# Mutating a nanobody against a glyoxalase-like domain protein

The surface this nanobody covers consists of a helix with exposed leucines, the proline-containing loop that follows it, and an aspartate and proline on a separate loop. It belongs to a glyoxalase-like domain protein from Alphaproteobacteria.

Target sequence: MLKGAVLYAKSLENLTQFYLQIGGQITDERKGEFSAITNRGSELIILQAPSEIASQIVINDPPAIRSATPLKLILETSSIEDTLHEILKFGGRPVPGAKLWKFRQYLVQDIVDPEGNVVQLWQSE

Starting nanobody (VHH): QVQLVESGGALVQPGGSLRLSCAASGFTSPIEVLRWYRQAPGKEREWVAGMFAESGITSYEDSVKGRFTISRDDARNTVYLQMNSLKPEDTAVYYCNVISDRNYWGQGTQVTVSS

Co-folded model of the target and the binder:
Amino acid sequence: MLKGAVLYAKSLENLTQFYLQIGGQITDERKGEFSAITNRGSELIILQAPSEIASQIVINDPPAIRSATPLKLILETSSIEDTLHEILKFGGRPVPGAKLWKFRQYLVQDIVDPEGNVVQLWQSE
Amino acid sequence: QVQLVESGGALVQPGGSLRLSCAASGFTSPIEVLRWYRQAPGKEREWVAGMFAESGITSYEDSVKGRFTISRDDARNTVYLQMNSLKPEDTAVYYCNVISDRNYWGQGTQVTVSS
């Protein structure tokens, strides 16, 4: 069974704050190294990229969308609308042109985090 | 060439109202996010209000919620900030911010709330 996911960050603090504001809860952390965040039991580990690698990463303003990555994180939310209000304040945005859509018993919205990673918000119908 | 021009800043008494305008021109890429920021003397620039252009979803900083309204007139390509029940704490330079292919900023308009 899948235990969780690892997300490398150019800015550990920036990404950690984003995921906390949209419903994540910290379960463990080490300053400058990692944050462990839970959403409904699954774990997201955000790792600070090593300084040599981090210095080569460019995060544009707005961040370029990493739409070619063949993987998306899924975050459950009780309200996509409320989460969209929060991401507007904290540096996220919906993927341009991505509309609310239905998959199985969920409503789904693709969003972009502050470093350009594509994430899916899933709301139970 | 992209330009954002703010207007409508003025001196107003506490409890008064102002409507700020931001005329946007020269965009060749779709506008994604519309925002207003403000900066008081000696303070960092802070987010006030925002709107996702496609969905129309809005959000507001807690201290202005219920008093300020962001809106857009697509026909005139203009973003507005309606500011009601103004307080001395709202005194700042207000900046229009637009995200499309890049992050664009206007030059600002001064709002002063003073008795």
């Amino acid at each position: 069974m899948l235990k969780g996911a690892v997300l490398y960050a150019k800015s550990l603090e920036n990404l950690t704050q984003f995921y906390l504001q949209i419903g994540g809860q910290i379960t463990d952390e080490r300053k400058g190294e990692f944050s462990a965040i839970t959403n409904r039991g699954s774990e997201l580990i955000i790792l600070q990229a090593p300084s040599e690698i981090a210095s080569q990463i460019v995060i544009n303003d707005p961040p370029a969308i990493r739409s070619a990555t063949p993987l998306k994180l899924i975050l459950e939310t009780s309200s996509i609308e409320d989460t969209l209000h929060e991401i507007l304040k904290f540096g996220g945005r919906p993927v341009p042109g991505a509309k609310l859509w239905k998959f199985r018993q969920y409503l789904v919205q693709d969003i972009v985090d502050p470093e350009g990673n594509v994430v899916q918000l899933w709301q139970s119908e | 060439q992209v330009q954002l021009v703010e207007s409508g800043g003025a001196l107003v008494q506490p409890g008064g109202s102002l409507r700020l305008s931001c005329a946007a021109s020269g965009f060749t890429s779709p506008i994604e996010v519309l925002r207003w920021y403000r900066q008081a003397p000696g303070k960092e620039r802070e987010w006030v209000a925002g709107m996702f252009a496609e969905s129309g979803i809005t959000s507001y900083e807690d201290s202005v919620k219920g008093r300020f309204t962001i809106s857009r007139d697509d026909a005139r390509n203009t973003v507005y900030l309606q500011m009601n029940s103004l307080k001395p704490e709202d005194t700042a330079v207000y900046y229009c911010n637009v995200i499309s292919d890049r992050n664009y900023w206007g030059q600002g308009t001064q709002v002063t709330v003073s008795s």

All structures and binding effects here are computed predictions, not measurements. Numbering runs sequentially along each chain rather than following an antibody scheme. Mutated residues always belong to the binder, and each trial is built on and compared with the baseline, the best design so far.

## Trial 1: isoleucine in place of Ser59, phenylalanine in place of Ser100

Ser59 in CDR2 hydrogen-bonds to the backbone of target His85 and rests against His85 and Leu88, while Ser100 in CDR3 grazes target Pro62. Predicted affinity falls sharply, and no reliable pose emerges. Crowding by either larger side chain could be responsible.

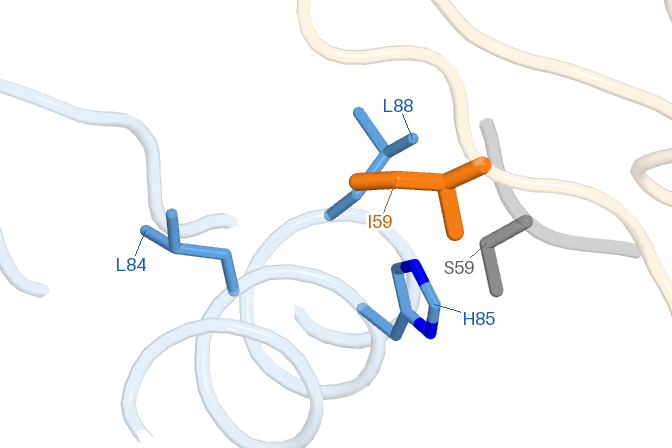
Isoleucine in place of Ser59 near target Leu84, His85 and Leu88, with the old side chain gray, the new one orange and target residues blue. The close-ups each come from a single predicted structure, whose polar contacts are dashed; the discussion ignores those that don't recur across predictions.

## Trial 2: leucine in place of Phe52, valine in place of Ile57

Both positions lie in CDR2. Phe52 nestles among target Leu84, Ile87, Leu88, Arg93 and Pro94, and Ile57 leans on target Leu84 and His85. This binder is predicted to badly underperform the baseline. Its placement is uncertain, but shrinking both side chains plausibly leaves the hydrophobic patch underfilled.

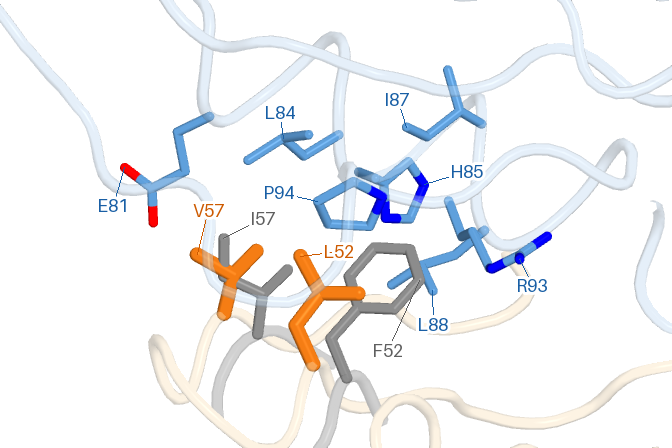
Leucine in place of Phe52 and valine in place of Ile57, near target Leu84, His85 and Leu88.

## Trial 3: tyrosine in place of Phe52, proline in place of Ile57

Phe52 bridges the target's helix and loop, with Ile57 alongside on the helix. Against the baseline, modelled binding is much weaker. There is no dependable structure to inspect, though proline may distort CDR2 and tyrosine's hydroxyl may be costly to bury.

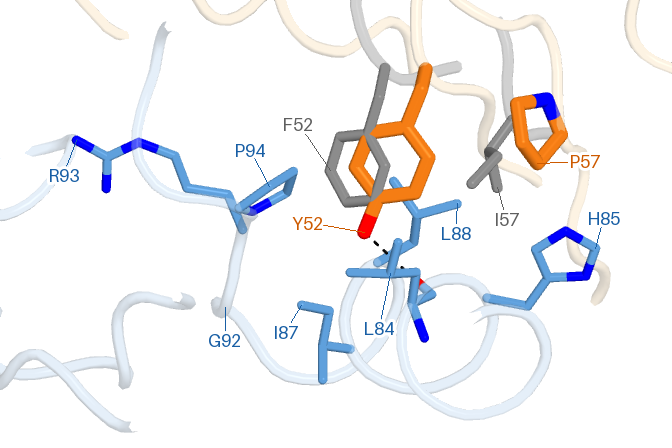
Tyrosine in place of Phe52 and proline in place of Ile57, near target Leu84, His85 and Pro94.

## Trial 4: tyrosine in place of Phe52, glycine in place of Thr58

Phe52 covers the target's leucines, and Thr58 in CDR2 hydrogen-bonds through its backbone to target His85. The calculation estimates diminished binding, without settling on a pose. Glycine could loosen the backbone, but its effect cannot be separated from tyrosine's.

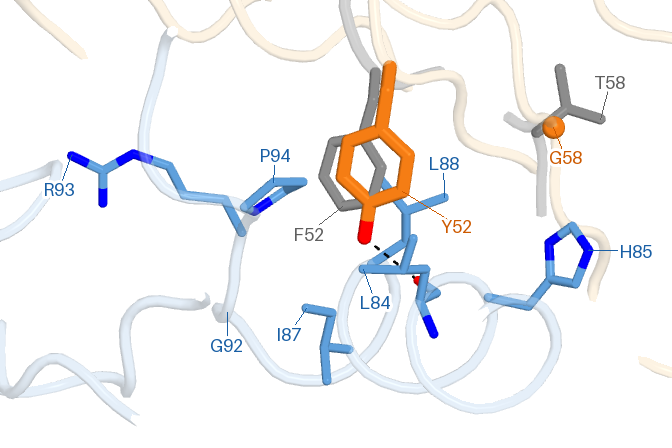
Tyrosine in place of Phe52 and glycine in place of Thr58, near target His85, Leu88 and Pro94.

## Trial 5: proline in place of Thr58, methionine in place of Arg102

Thr58 makes its backbone bond to target His85, while Arg102 in CDR3 only brushes target Asp61 and Pro62. Predicted affinity declines steeply. No trustworthy pose results, and proline, which restricts the backbone and lacks an amide hydrogen, is a reasonable suspect.

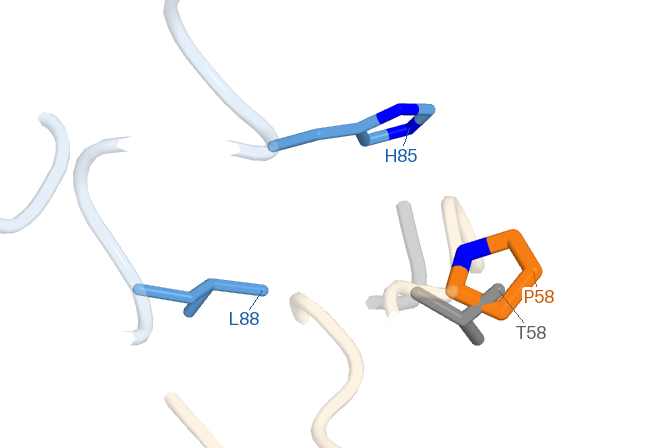
Proline in place of Thr58, near target His85 and Leu88.

## Trial 6: arginine in place of Gly50, histidine in place of Arg102

Gly50 in CDR2 just reaches target Leu88, and Arg102 skims target Asp61 and Pro62. The variant is expected to fall far short of the baseline. It cannot be placed with confidence, perhaps because arginine needs room that glycine does not.

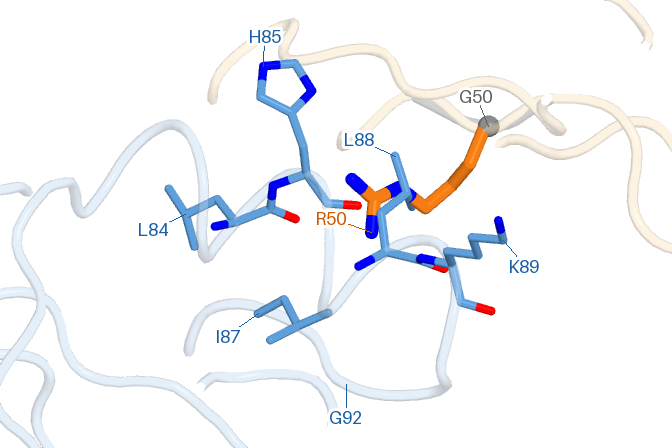
Arginine in place of Gly50, laid onto the earlier design's pose near target Leu88 and Lys89.

## Trial 7: leucine in place of Phe52, aspartate in place of Ile57

Phe52 and Ile57 both cover target Leu84 and its neighbours. Computed binding is far weaker than the baseline's, with no convincing pose. Losing the ring while putting a charge beside a target leucine probably suits this nonpolar surface poorly.

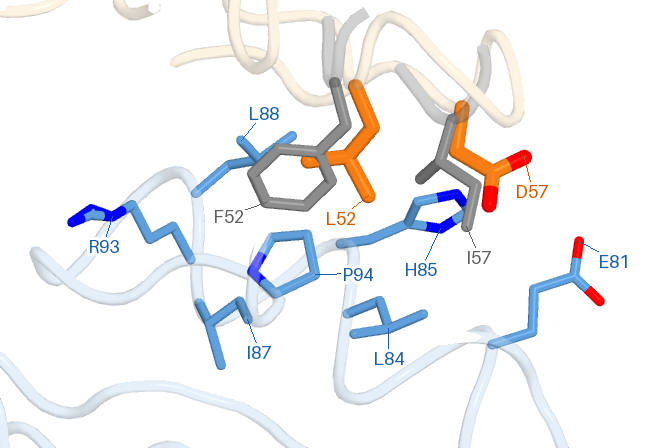
Leucine in place of Phe52 and aspartate in place of Ile57, near target Glu81, Leu84 and Leu88.

## Trial 8: threonine in place of Met51, isoleucine in place of Ser55

Within CDR2, Met51 grazes target Leu88 and Ser55 has no lasting target contact. The model estimates that the pair boosts binding, so both mutations enter the baseline.

Ile55 now lies against target Pro94, Thr51 remains marginal, and binder Ser59 loses its packing against target Leu88. Added hydrophobic contact with the proline ring is a likely explanation, although neither mutation is tested alone.

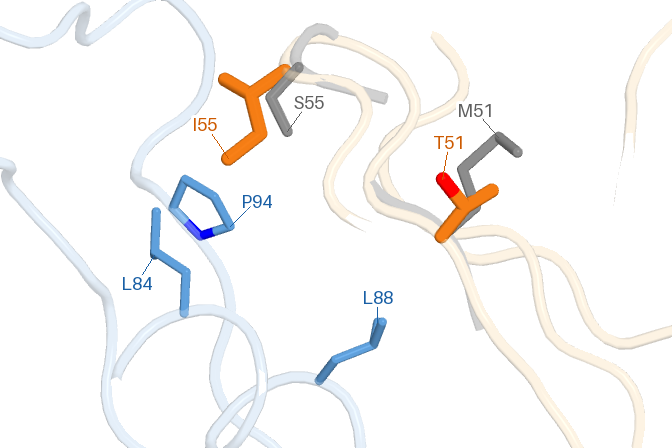
Isoleucine in place of Ser55 and threonine in place of Met51, near target Leu84, Leu88 and Pro94.

## Trial 9: aspartate in place of Thr51, valine in place of Ile99

Thr51 hardly meets target Leu88, whereas Ile99 in CDR3 sits against target Pro62. Predicted affinity declines from the baseline. Both replacements keep those same contacts, which leaves the loss unexplained.

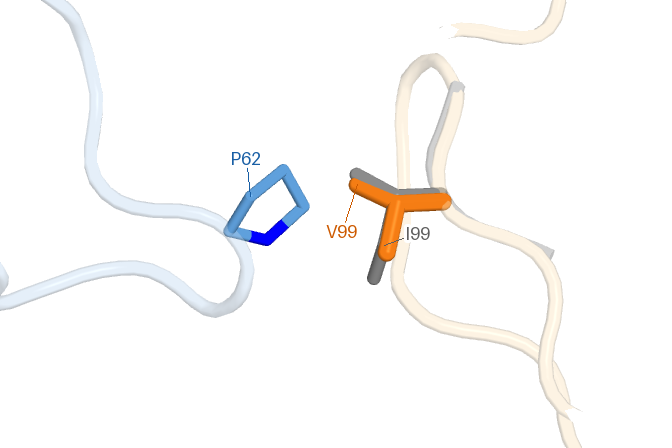
Valine in place of Ile99, beside target Pro62.

## Trial 10: asparagine in place of Ile55, leucine in place of Ile99

Each isoleucine rests on a target proline, Ile55 on Pro94 and Ile99 on Pro62. This binder is predicted to trail the baseline by a wide margin. Its pose is unresolved, but a polar amide and a differently branched side chain may fit those rings less well.

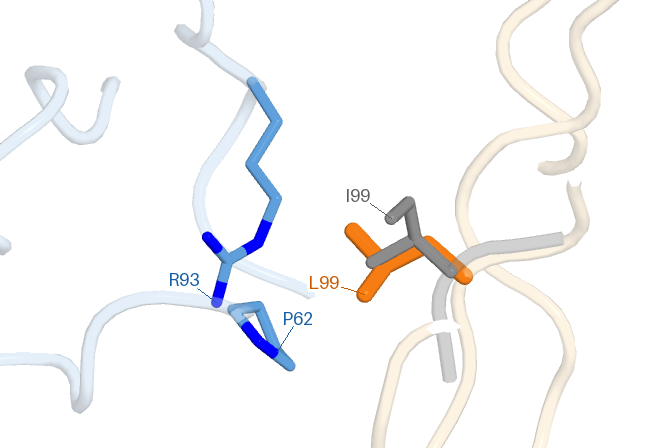
Leucine in place of Ile99, near target Pro62 and Arg93.

## Trial 11: methionine in place of Thr51, tyrosine in place of Phe52

Thr51 brushes target Leu88, and Phe52 fills the patch that includes target Ile87. Relative to the baseline, modelled binding is weaker.

Tyr52 hydrogen-bonds to the backbones of target Leu84 and Leu88 but gives up Ile87. Binder Arg35 gains packing against target Leu88, while binder Ile55 leaves target Pro94. The new bonds may not repay the disturbed packing.

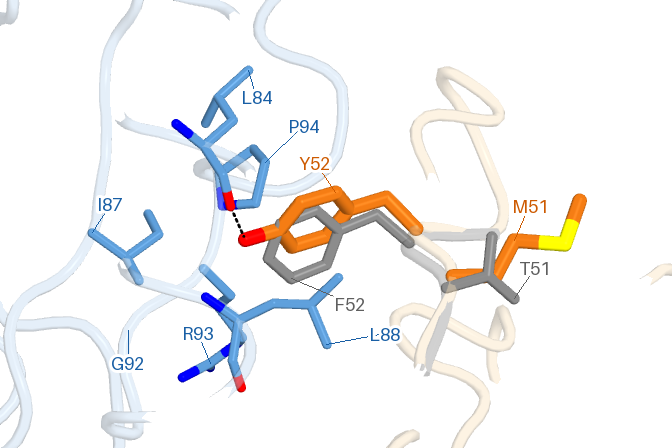
Tyrosine in place of Phe52 and methionine in place of Thr51, near target Leu84, Ile87 and Leu88.

## Trial 12: tyrosine in place of Thr58, glycine in place of Arg102

Thr58 holds target His85 through a backbone hydrogen bond, and Arg102 lightly touches target Asp61 and Pro62. The calculation estimates stronger binding, and both mutations are carried forward.

Tyr58 only grazes His85, Gly102 stays peripheral, and binder Ile55 gains contact with target Leu84. The backbone bond therefore looks dispensable, and the gain may reflect better seating of CDR2.

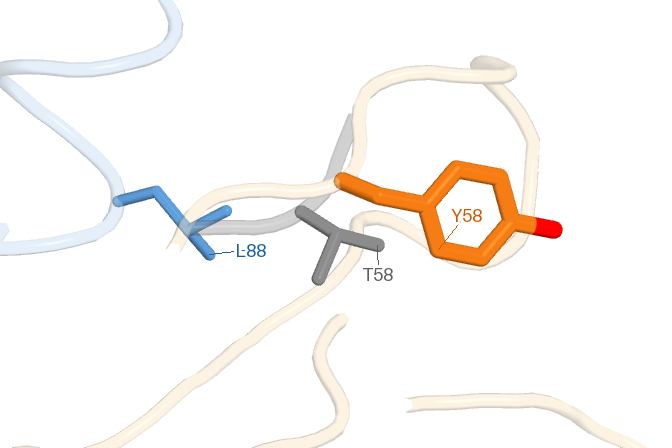
Tyrosine in place of Thr58, near target Leu88.

## Trial 13: methionine in place of Phe52, asparagine in place of Glu54

Phe52 reaches from the target helix to Arg93 and Pro94. Glu54 in CDR2 touches target Pro96 and hydrogen-bonds to the backbone of Gly97. Predicted affinity drops below the baseline.

Met52 loses Arg93, and Asn54 trades the glutamate's contacts for a backbone hydrogen bond to target Lys99. Binder Arg35 gains a bond to the target's Gly92 backbone, while binder Ile57 leaves target His85. Flexible methionine may be an incomplete substitute for a flat ring.

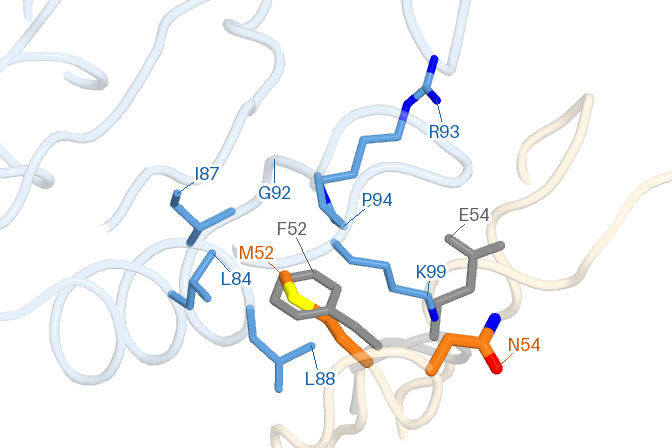
Methionine in place of Phe52 and asparagine in place of Glu54, near target Leu88, Arg93 and Lys99.

## Trial 14: serine in place of Arg35, valine in place of Phe52

Arg35 in CDR1 hydrogen-bonds to the backbone of target Leu88, part of the patch under Phe52. The variant is expected to perform far below the baseline.

Ser35 makes no stable contact, and Val52 keeps only target Leu88 and Pro94. Binder Ile55 and Ile57 both lose target Leu84, and binder Ser59 loses its bond to target His85. Both replacements seem too short for this site.

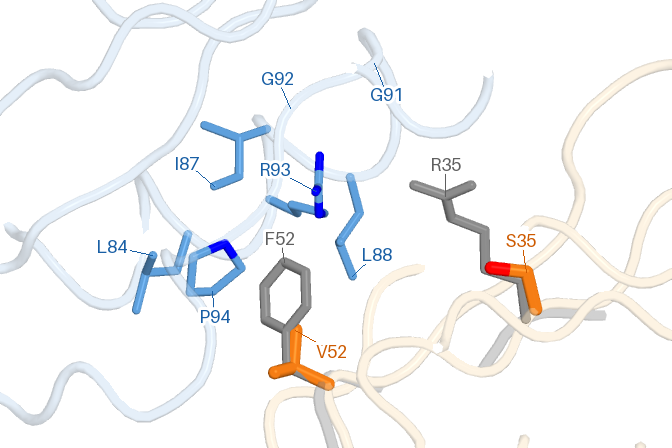
Valine in place of Phe52 and serine in place of Arg35, near target Leu88, Gly92 and Pro94.

## Trial 15: phenylalanine in place of Ser29, methionine in place of Thr51

Ser29 in CDR1 has no persistent target contact, and Thr51 just reaches target Leu88. Computed binding is much stronger than the baseline's, so both are kept, restoring the original Met51.

Phe29 and Met51 add no direct contacts. However, binder Arg35 gains packing against target Leu88 and bonds to the backbones of Ile87 and Gly92. Binder Glu32 loses its salt bridge to target Arg93 and its contact with Pro96, and binder Ile57 leaves target His85. The benefit may be indirect, positioning arginine where the helix end offers backbone carbonyls.

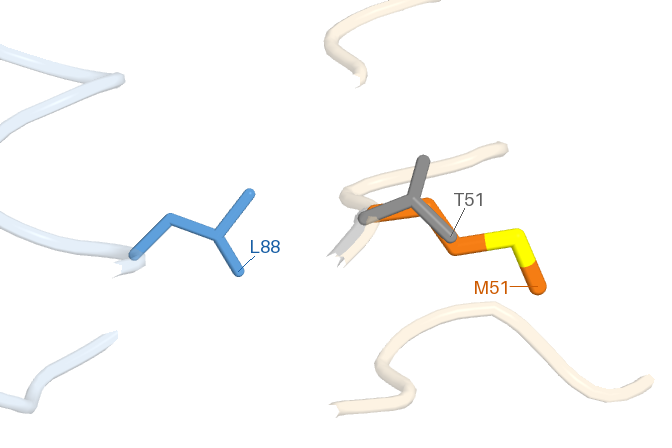
Methionine in place of Thr51, near target Leu88.

## Trial 16: glutamate in place of Gly50, valine in place of Phe52

Gly50 skims target Leu88 beside the patch covered by Phe52. The model estimates greatly diminished binding and gives no reliable pose. A charge near the leucine and the missing ring could each contribute.

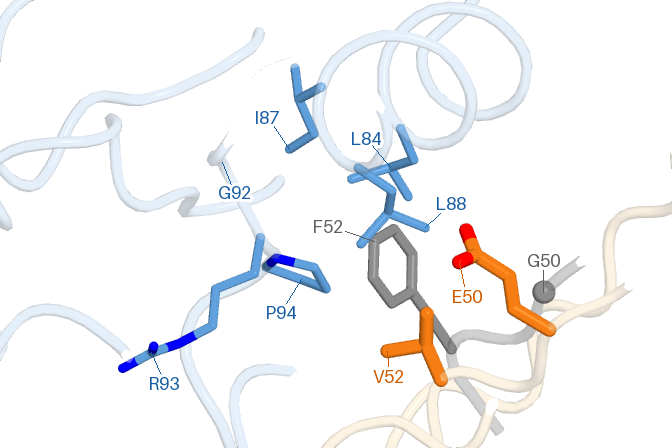
Valine in place of Phe52 and glutamate in place of Gly50, near target Leu84, Leu88 and Pro94.

## Trial 17: threonine in place of Ser59, glycine in place of Asp101

Ser59 hydrogen-bonds to target His85 and lies against His85 and Leu88, while Asp101 in CDR3 brushes target Pro62. Predicted affinity shows a large decline.

Thr59 keeps serine's contacts and adds target Lys89, and Gly101 has no lasting contact. Binder Glu32 regains target Arg93 and Pro96, and binder Val33 meets Arg93. Meanwhile, binder Arg35 loses its bond to target Ile87, and binder Trp47 and Glu54 lose target Leu88 and Lys99, respectively. Either the extra methyl or a looser CDR3 may shift the interface.

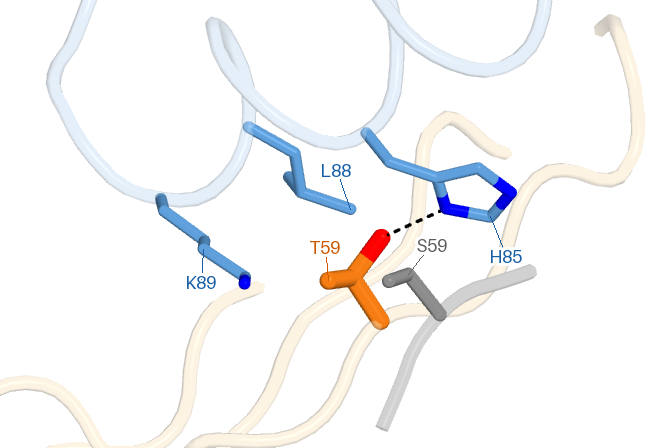
Threonine in place of Ser59, near target His85, Leu88 and Lys89.

## Trial 18: tyrosine in place of Phe52, arginine in place of Gly102

Phe52 spans the target's helix and loop, and Gly102 grazes target Asp61 and Pro62. This binder is predicted to lag far behind the baseline.

Arg102 remains marginal. Tyr52 keeps the ring's contacts and bonds to the backbones of target Leu88 and Gly92, while binder Ile57 gains target Glu81 and His85. Binder Arg35, however, loses its bonds to target Ile87, Leu88 and Gly92, suggesting that the hydroxyl competes for the same backbone sites.

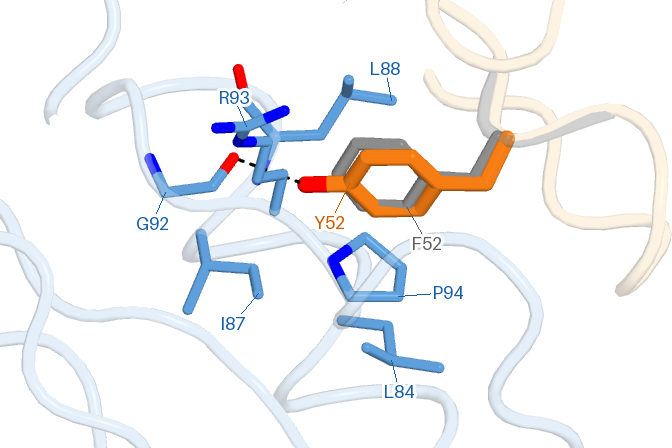
Tyrosine in place of Phe52, near target Ile87, Leu88 and Gly92.

## What this target wants from a binder

The best design comes from trial 15 and is predicted to bind far better than the start, with a confidently modelled interface. Its new residues are Phe29, Ile55, Tyr58 and Gly102.

Final sequence: QVQLVESGGALVQPGGSLRLSCAASGFTFPIEVLRWYRQAPGKEREWVAGMFAEIGIYSYEDSVKGRFTISRDDARNTVYLQMNSLKPEDTAVYYCNVISDGNYWGQGTQVTVSS

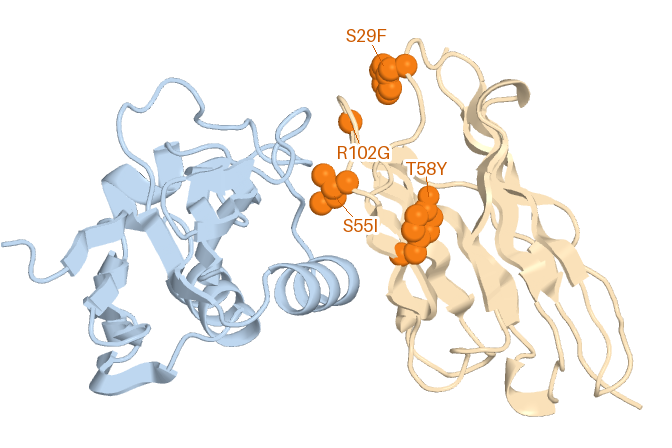
The final complex, with the target pale blue, the binder pale orange and side chains that differ from the start as orange spheres.

The predictions favor phenylalanine at binder position 52, flanked by hydrophobic Ile55 and Ile57, covering the target's Leu84, Leu88 and Pro94 patch. They also favor a long hydrogen-bond donor, binder Arg35, at the helix end, and a small polar Ser59 against target His85. Around this core, binder Trp47 covers target Leu88 and Lys89, and binder Glu54, Ile99 and Asn103 engage target Gly97, Pro62 and Asp61, respectively.

The predictions disfavor every tested variant that replaces Phe52, puts a large charged residue at binder position 50, introduces proline at 57 or 58, or enlarges Ser59. Because the mutations come in pairs, these preferences are inferences, with the broadest support for keeping Phe52.